# Interface edits in a minibinder against a Bacillaceae ferredoxin subunit

The target was the nitrite reductase/ring-hydroxylating ferredoxin subunit from Bacillaceae.

Target sequence: MAFCIGELSHIPAGKALITEINGTSIGIFFEDGEVYAVRNVCPHKLAPICEGAVCGTMLPSKPSQFEFGLEGKVLRCPWHGWEFSLETGEALFGISNRKVKTYPVEVKDGMIYVEMG

Starting minibinder: QPPRYYNAIRLQNEEGEALGIFNMISDKPSDFFNKKENVEIKNSAEKFIKKIYEKYKPYMDEDDKEDFEEFKKIVYEYEDKIIYQEFSEEIEQ

The predicted pose of the binder on its target:
């Protein structure tokens, strides 16, 4: 069932717009022209993950090299820093098979619609 | 508000495949890291674990200690086949 959340323009820059849909806390992100809907629960210790940073992360690289990437595509939990793909909800770098729950979302005529259930 | 720090120690093989990671966030004022400061090459498991534990123990909560025990198992499993990266970043806000 699709729920209208509000206007795309109301999503704060660099932060989630946190809303509640049927008793579930959900964060809506707008990053690099893409909209994401994420359940506000970290699978590690149940932190409010949507209050965390949207960031990039250090990529695999050779010794003495820094390769930074995925800017705007990583959601980092505010409690212990576990990192998840904003796009897929998967935990990064094999830390866990646990995932953050994500929901299908689309924008029609400047309005945000989240698909739940 | 005192600054908070994100710290990650990522283990990888020579091909760059992830083997394990230890993450933590602390509100301690240590300036021992600025973001992207160090990338370290492999160490013996025991020596590496002791170094990391001594460095981070004062800032670990109980959840961090549980995570560290799991991290140690990975280090012992792979020993001298490990390359690690250490990444620190000050968290704004």
């Amino acid at each position: 069932m699709a729920f209208c959340i509000g206007e795309l323009s109301h999503i704060p820059a660099g932060k989630a717009l946190i809303t509640e849909i049927n008793g579930t806390s959900i964060g809506i992100f707008f990053e690099d022209g893409e909209v994401y809907a994420v359940r506000n629960v970290c699978p590690h210790k149940l932190a409010p993950i949507c209050e965390g940073a949207v960031c990039g992360t250090m990529l695999p690289s050779k010794p003495s090299q820094f390769e930074f990437g995925l800017e705007g595509k990583v959601l980092r939990c505010p409690w212990h820093g576990w990192e998840f793909s904003l796009e897929t909800g998967e935990a990064l770098f094999g830390i866990s098979n646990r995932k953050v729950k994500t929901y299908p979302v689309e924008v029609k005529d400047g309005m945000i619609y989240v698909e739940m259930g | 508000q005192p600054p908070r720090y994100y710290n990650a120690i990522r283990l990888q093989n020579e091909e760059g495949e992830a083997l394990g990671i230890f993450n933590m966030i602390s509100d301690k004022p240590s300036d021992f890291f600025n973001k992207k400061e160090n990338v370290e090459i492999k160490n013996s498991a025991e020596k590496f674990i002791k170094k990391i534990y001594e460095k981070y123990k004062p800032y670990m909560d109980e959840d961090d200690k549980e995570d560290f025990e799991e991290f140690k198992k990975i280090v012992y499993e792979y020993e001298d086949k490990i390359i690690y990266q250490e990444f620190s970043e000050e968290i704004e806000q």

All structures and binding outcomes described here were computed by a predictive model, not measured.

## The binder's strands and neighboring helix

The first candidate combined N23Q and V39Y. Binder N23, on strand 2, only grazed target H80, G81, W82 and I95, while V39, on strand 3, had no lasting contact. Predicted affinity increased, and this candidate became the parent for further edits. Q23 packed against target G81 and W82, and binder Q85 gained contacts with target M58 and L59. Y39 stayed off the interface, so glutamine's longer reach was the likelier cause, though it was not isolated.

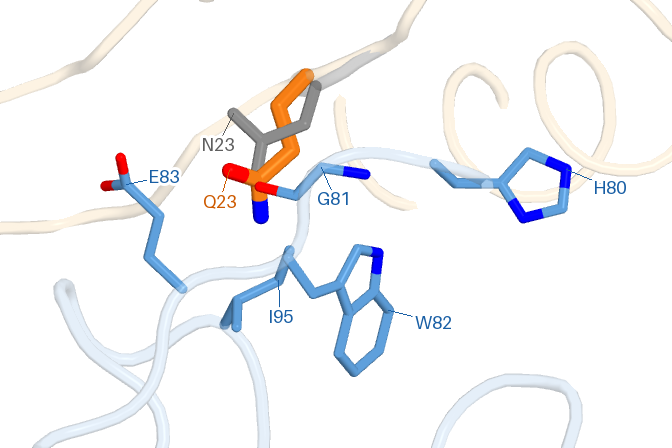
N23Q near target H80, G81 and W82, with the old side chain gray, the new one orange and target residues blue. Each close-up shows one of several predicted models, with close polar atoms joined by dashes; the discussion ignores those that don't recur across predictions.

Y6D, E66Y and Q85M came next. In the parent, Y6 lay against target R76 and G81, E66 formed a salt bridge with target K45, and Q85 hydrogen-bonded to target L59 and S61. Computed binding went down sharply. No reliable complex emerged, possibly because aromatic packing and polar links were removed together.

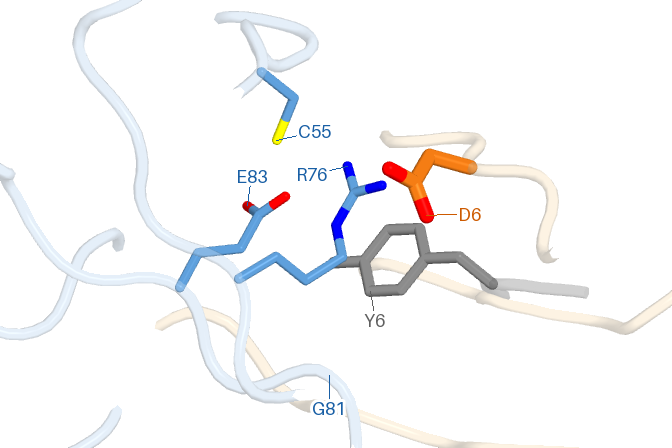
Y6D overlaid on the parent's pose, near target R76, G81 and E83.

R10E reversed the charge of a strand 1 arginine that hydrogen-bonded to target T57 and the M58 backbone and packed against target M58 and F93. Predicted affinity decreased greatly, and the binder could not be placed with confidence. A carboxylate probably suited these nonpolar side chains poorly.

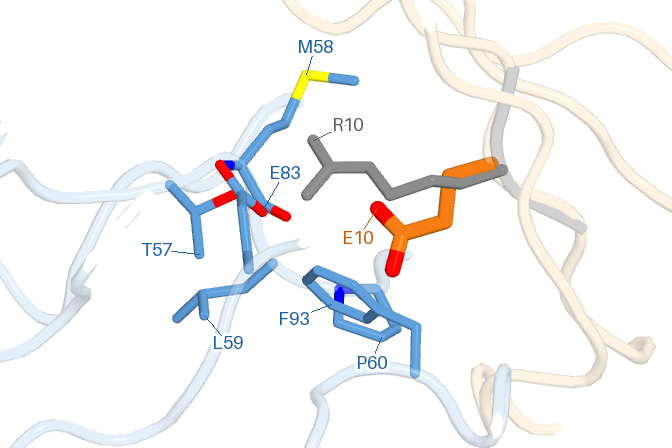
R10E overlaid on the parent's pose, beside target T57, M58 and F93.

R10F changed the same arginine, alongside D63R on helix 2, where the aspartate paired with target K45 and hydrogen-bonded to target H80. The result was a large decrease in predicted affinity, with no dependable pose. R63 may have repelled target K45, or the rigid ring of F10 may have fitted badly.

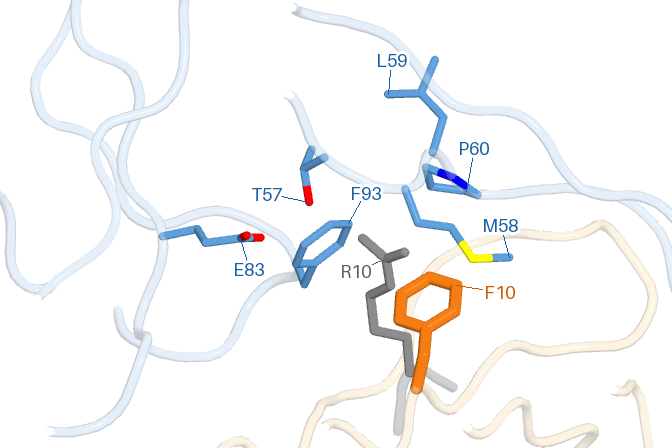
R10F beside target M58, P60 and F93.

R10L alone put leucine in place of the arginine touching target T57, M58 and F93. Computed binding went up, and the edit was kept. L10 packed against target M58, P60 and F93, and binder F87 reached target F66. Binder Q23 traded packing on target W82 for a hydrogen bond to the G81 backbone. A compact nonpolar side chain apparently suited this patch well enough to outweigh the lost hydrogen bonds.

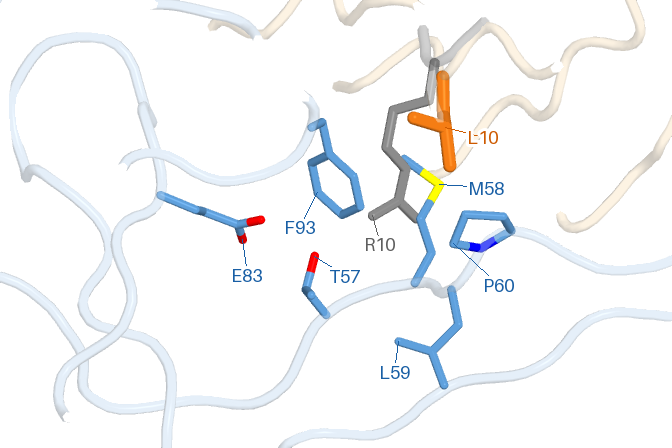
R10L beside target M58, P60 and F93.

## The middle strands and the loops

I25L was paired with K36M. Binder I25, on strand 2, rested on target P78, W79, H80 and G81, and the loop residue K36 on target F66. Predicted affinity decreased. Both replacements kept those partners, but binder R4 and N38 lost hydrogen bonds to target P78 and S61, and binder F87 left target F66. Altered side-chain shape may have shifted the fit.

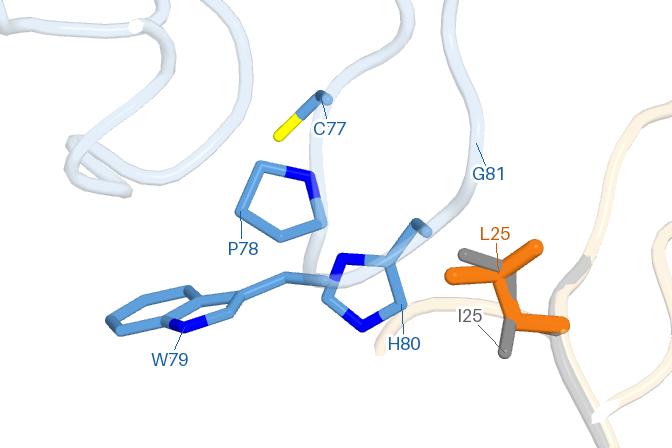
I25L against target P78, W79, H80 and G81.

Another candidate carried Q23H, N38L and K42I. Binder Q23 hydrogen-bonded to the target G81 backbone, and N38 to target S61 and the backbone of K62 and Q65; binder K42 had no stable partner. Computed binding went down steeply, leaving the pose uncertain. Leucine cannot make side-chain hydrogen bonds and histidine has a different geometry from glutamine, so either could have contributed.

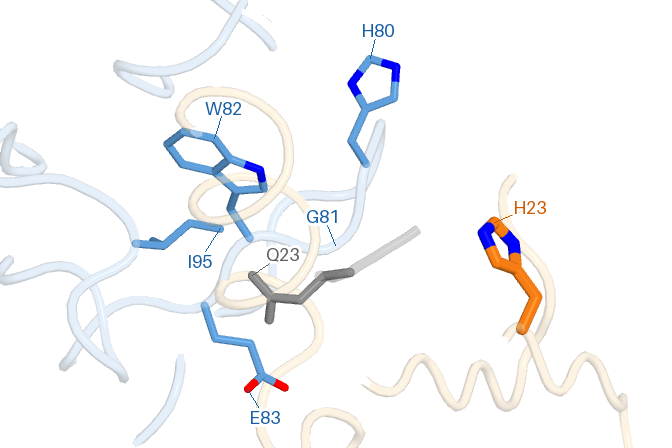
Q23H overlaid on the parent's pose, near target G81 and W82.

I21F, Q23V and I25W all lay on strand 2, where I21 touched target F93 and I95, Q23 met target G81, and I25 covered target P78 through G81. Predicted affinity decreased substantially. No convincing complex was found, perhaps because the larger rings crowded a closely fitted surface.

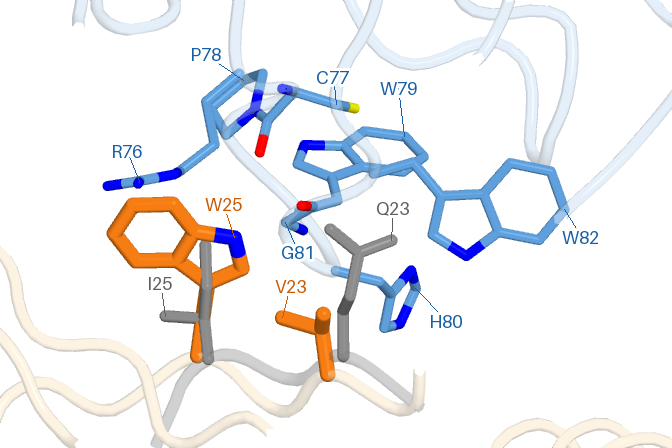
I25W and Q23V overlaid on the parent's pose, along target P78 through W82.

A18G removed a loop methyl group that rested on target F93. Computed binding went far down. G18 no longer packed there and only brushed target P60. The lost nonpolar contact, added loop flexibility, or both were plausible causes.

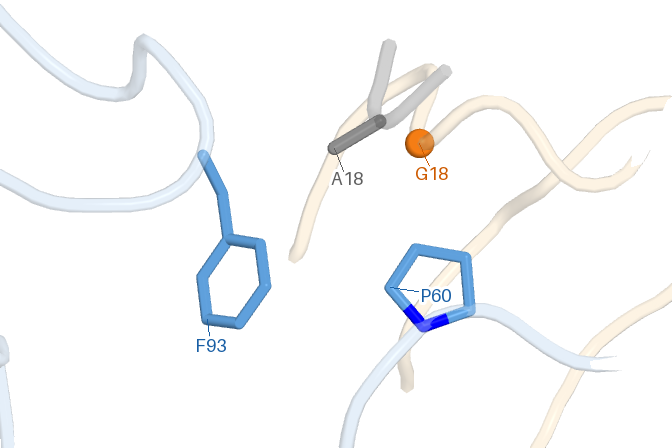
A18G near target P60 and F93.

D61I replaced a loop aspartate that hydrogen-bonded to target H80. A large decrease in predicted affinity followed, without a trustworthy pose. Isoleucine could not supply that bond and may also have distorted the loop.

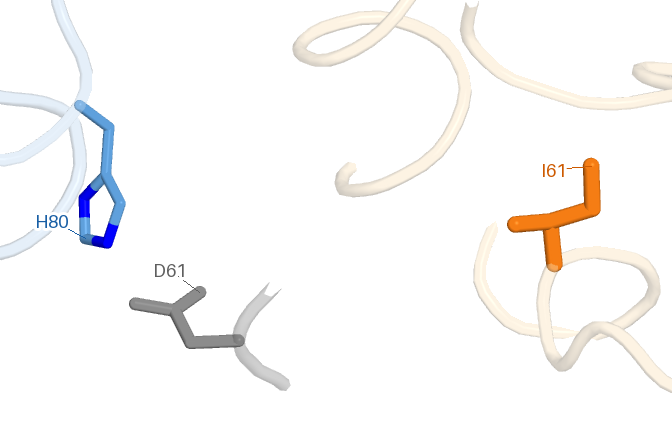
D61I overlaid on the parent's pose, next to target H80.

## Side chains across the strands

E89Q neutralized a strand 4 glutamate that formed a salt bridge with target R76. Predicted affinity was essentially unchanged, and the parent was retained. Q89 hydrogen-bonded to the same arginine, suggesting that a polar partner sufficed.

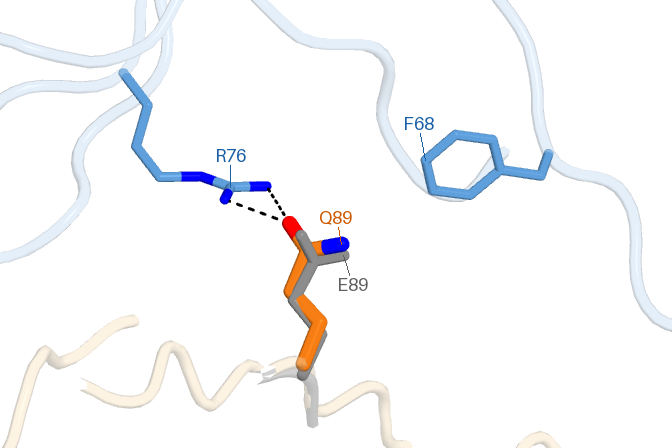
E89Q near target F68 and R76.

I21K, D64T and E86K were made together. Binder I21 packed against target F93 and I95, D64 skimmed target H80, and E86 had no persistent contact. Computed binding went up, making this the new parent. K21 formed a salt bridge with target E83 while still touching I95, whereas T64 and K86 made only glancing contacts. Binder L10 lost target F93, and Q23 exchanged its bond to target G81 for renewed packing on W82. Lysine's charged tip and nonpolar stem offered a likely explanation, although I21K was never tested alone.

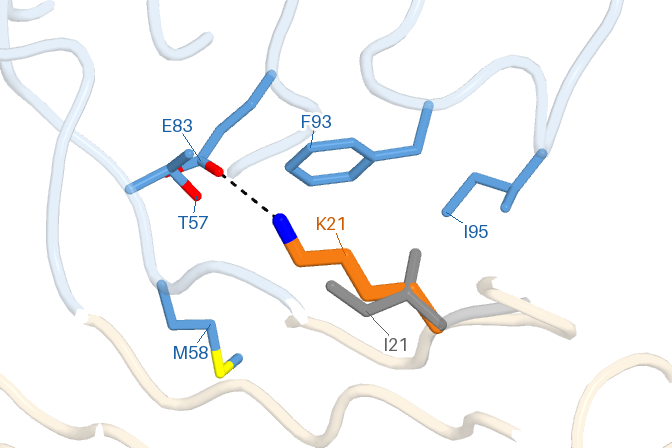
I21K among target E83, F93 and I95.

On strand 3, N38G removed a side chain that now packed against target Q65 and bonded to its backbone, while Y39V reverted a residue outside the interface. Computed binding held about level, and neither edit was adopted. Neither new residue engaged the target steadily, so the N38 contact and Y39 both appeared dispensable in this parent.

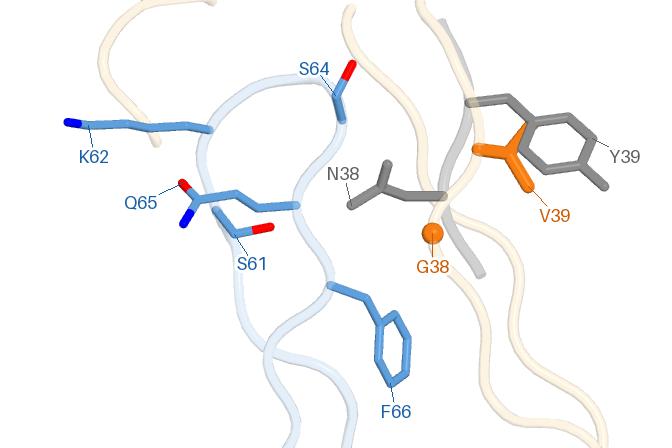
N38G and Y39V near target S61, S64 and Q65.

N38G and Y39V were then repeated with E92K, at a loop position with no regular target partner. Again predicted affinity hardly moved, and the parent stood. G38 lightly touched target S64 and Q65, and K92 found no partner, probably explaining why the charge reversal mattered little.

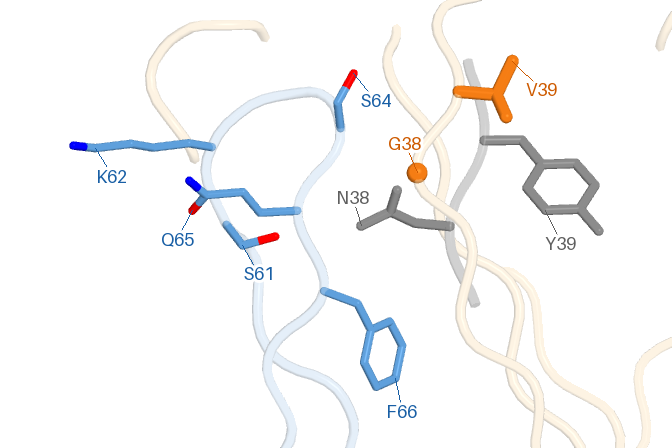
N38G and Y39V beside target S64, Q65 and F66.

The next candidate joined Y6Q, G20V and D63L. Binder Y6 packed against target R76 and G81 and hydrogen-bonded to E83, binder G20 grazed target I95, and D63 engaged target K45 and H80. Computed binding went down heavily, and no reliable pose remained. Losing the ring or the salt bridge, or adding bulk at position 20, could each have been responsible.

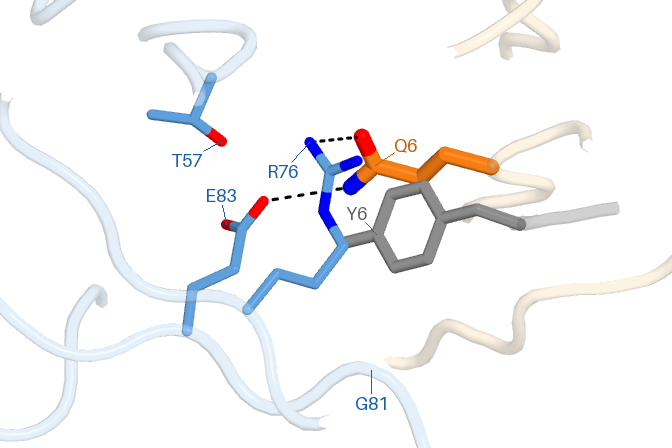
Y6Q near target R76, G81 and E83.

N7H altered a strand 1 residue without a consistent target contact. Predicted affinity stayed about the same, and the edit was not kept. H7 likewise found no partner, and binder I25 lost its contact with target W79 at no evident cost.

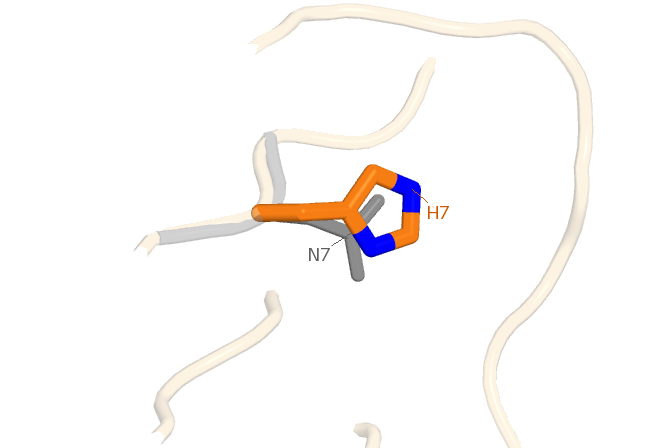
N7H, with no target residue close enough to be drawn.

L19N made a strand 2 residue polar where leucine had only brushed target I95. Predicted affinity decreased sharply, and the binder's placement became uncertain. So faint a contact did not explain the loss; leucine may instead have supported the binder's own fold.

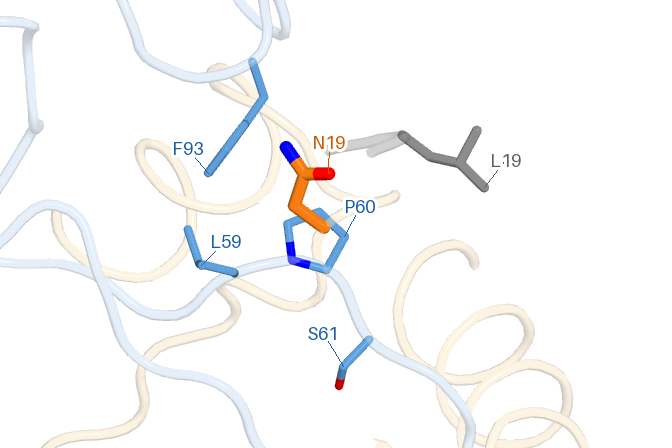
L19N overlaid on the parent's pose, near target L59, P60, S61 and F93.

## The whole interface

The best design was the candidate that added I21K, D64T and E86K to the earlier N23Q, V39Y and R10L. Its predicted affinity was far above that of the starting design, and its interface was modelled with confidence.

Final minibinder: QPPRYYNAILLQNEEGEALGKFQMISDKPSDFFNKKENYEIKNSAEKFIKKIYEKYKPYMDEDTKEDFEEFKKIVYEYEDKIIYQKFSEEIEQ

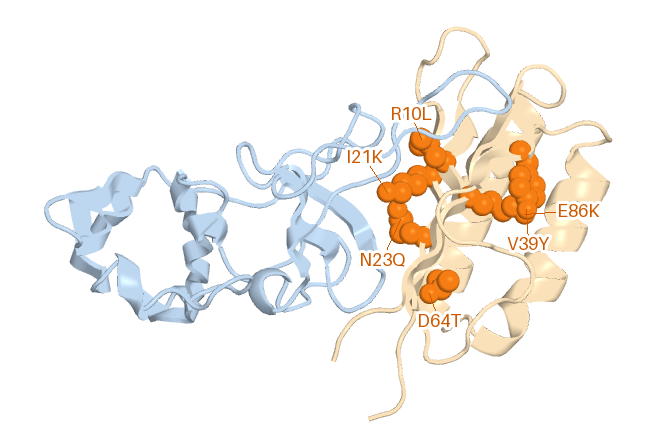
The final complex, with the target pale blue, the binder pale orange and side chains that differ from the start as orange spheres.

The predictions favored modest nonpolar side chains on the target's loops: leucine at binder position 10 against target M58 and P60, alanine at 18 against F93, and isoleucine at 25 over P78 through G81. Facing the target's strands, the favored design had tyrosine at 6 on target R76, lysine at 21 beside target E83 and glutamine at 23 on target G81 and W82. Binder D61, D63, E66 and D67 formed an acidic cluster facing target H44, K45 and H80. On strand 4, binder I83, Q85 and F87 engaged the target loop from M58 to F68, and position 89 accepted glutamate or glutamine.

Single edits gave the clearest predictions of what to avoid: glutamate at binder position 10, glycine at 18, asparagine at 19 and isoleucine at 61. Combined edits argued less directly against replacing binder Y6, I25 or D63, or crowding strand 2 with aromatic rings.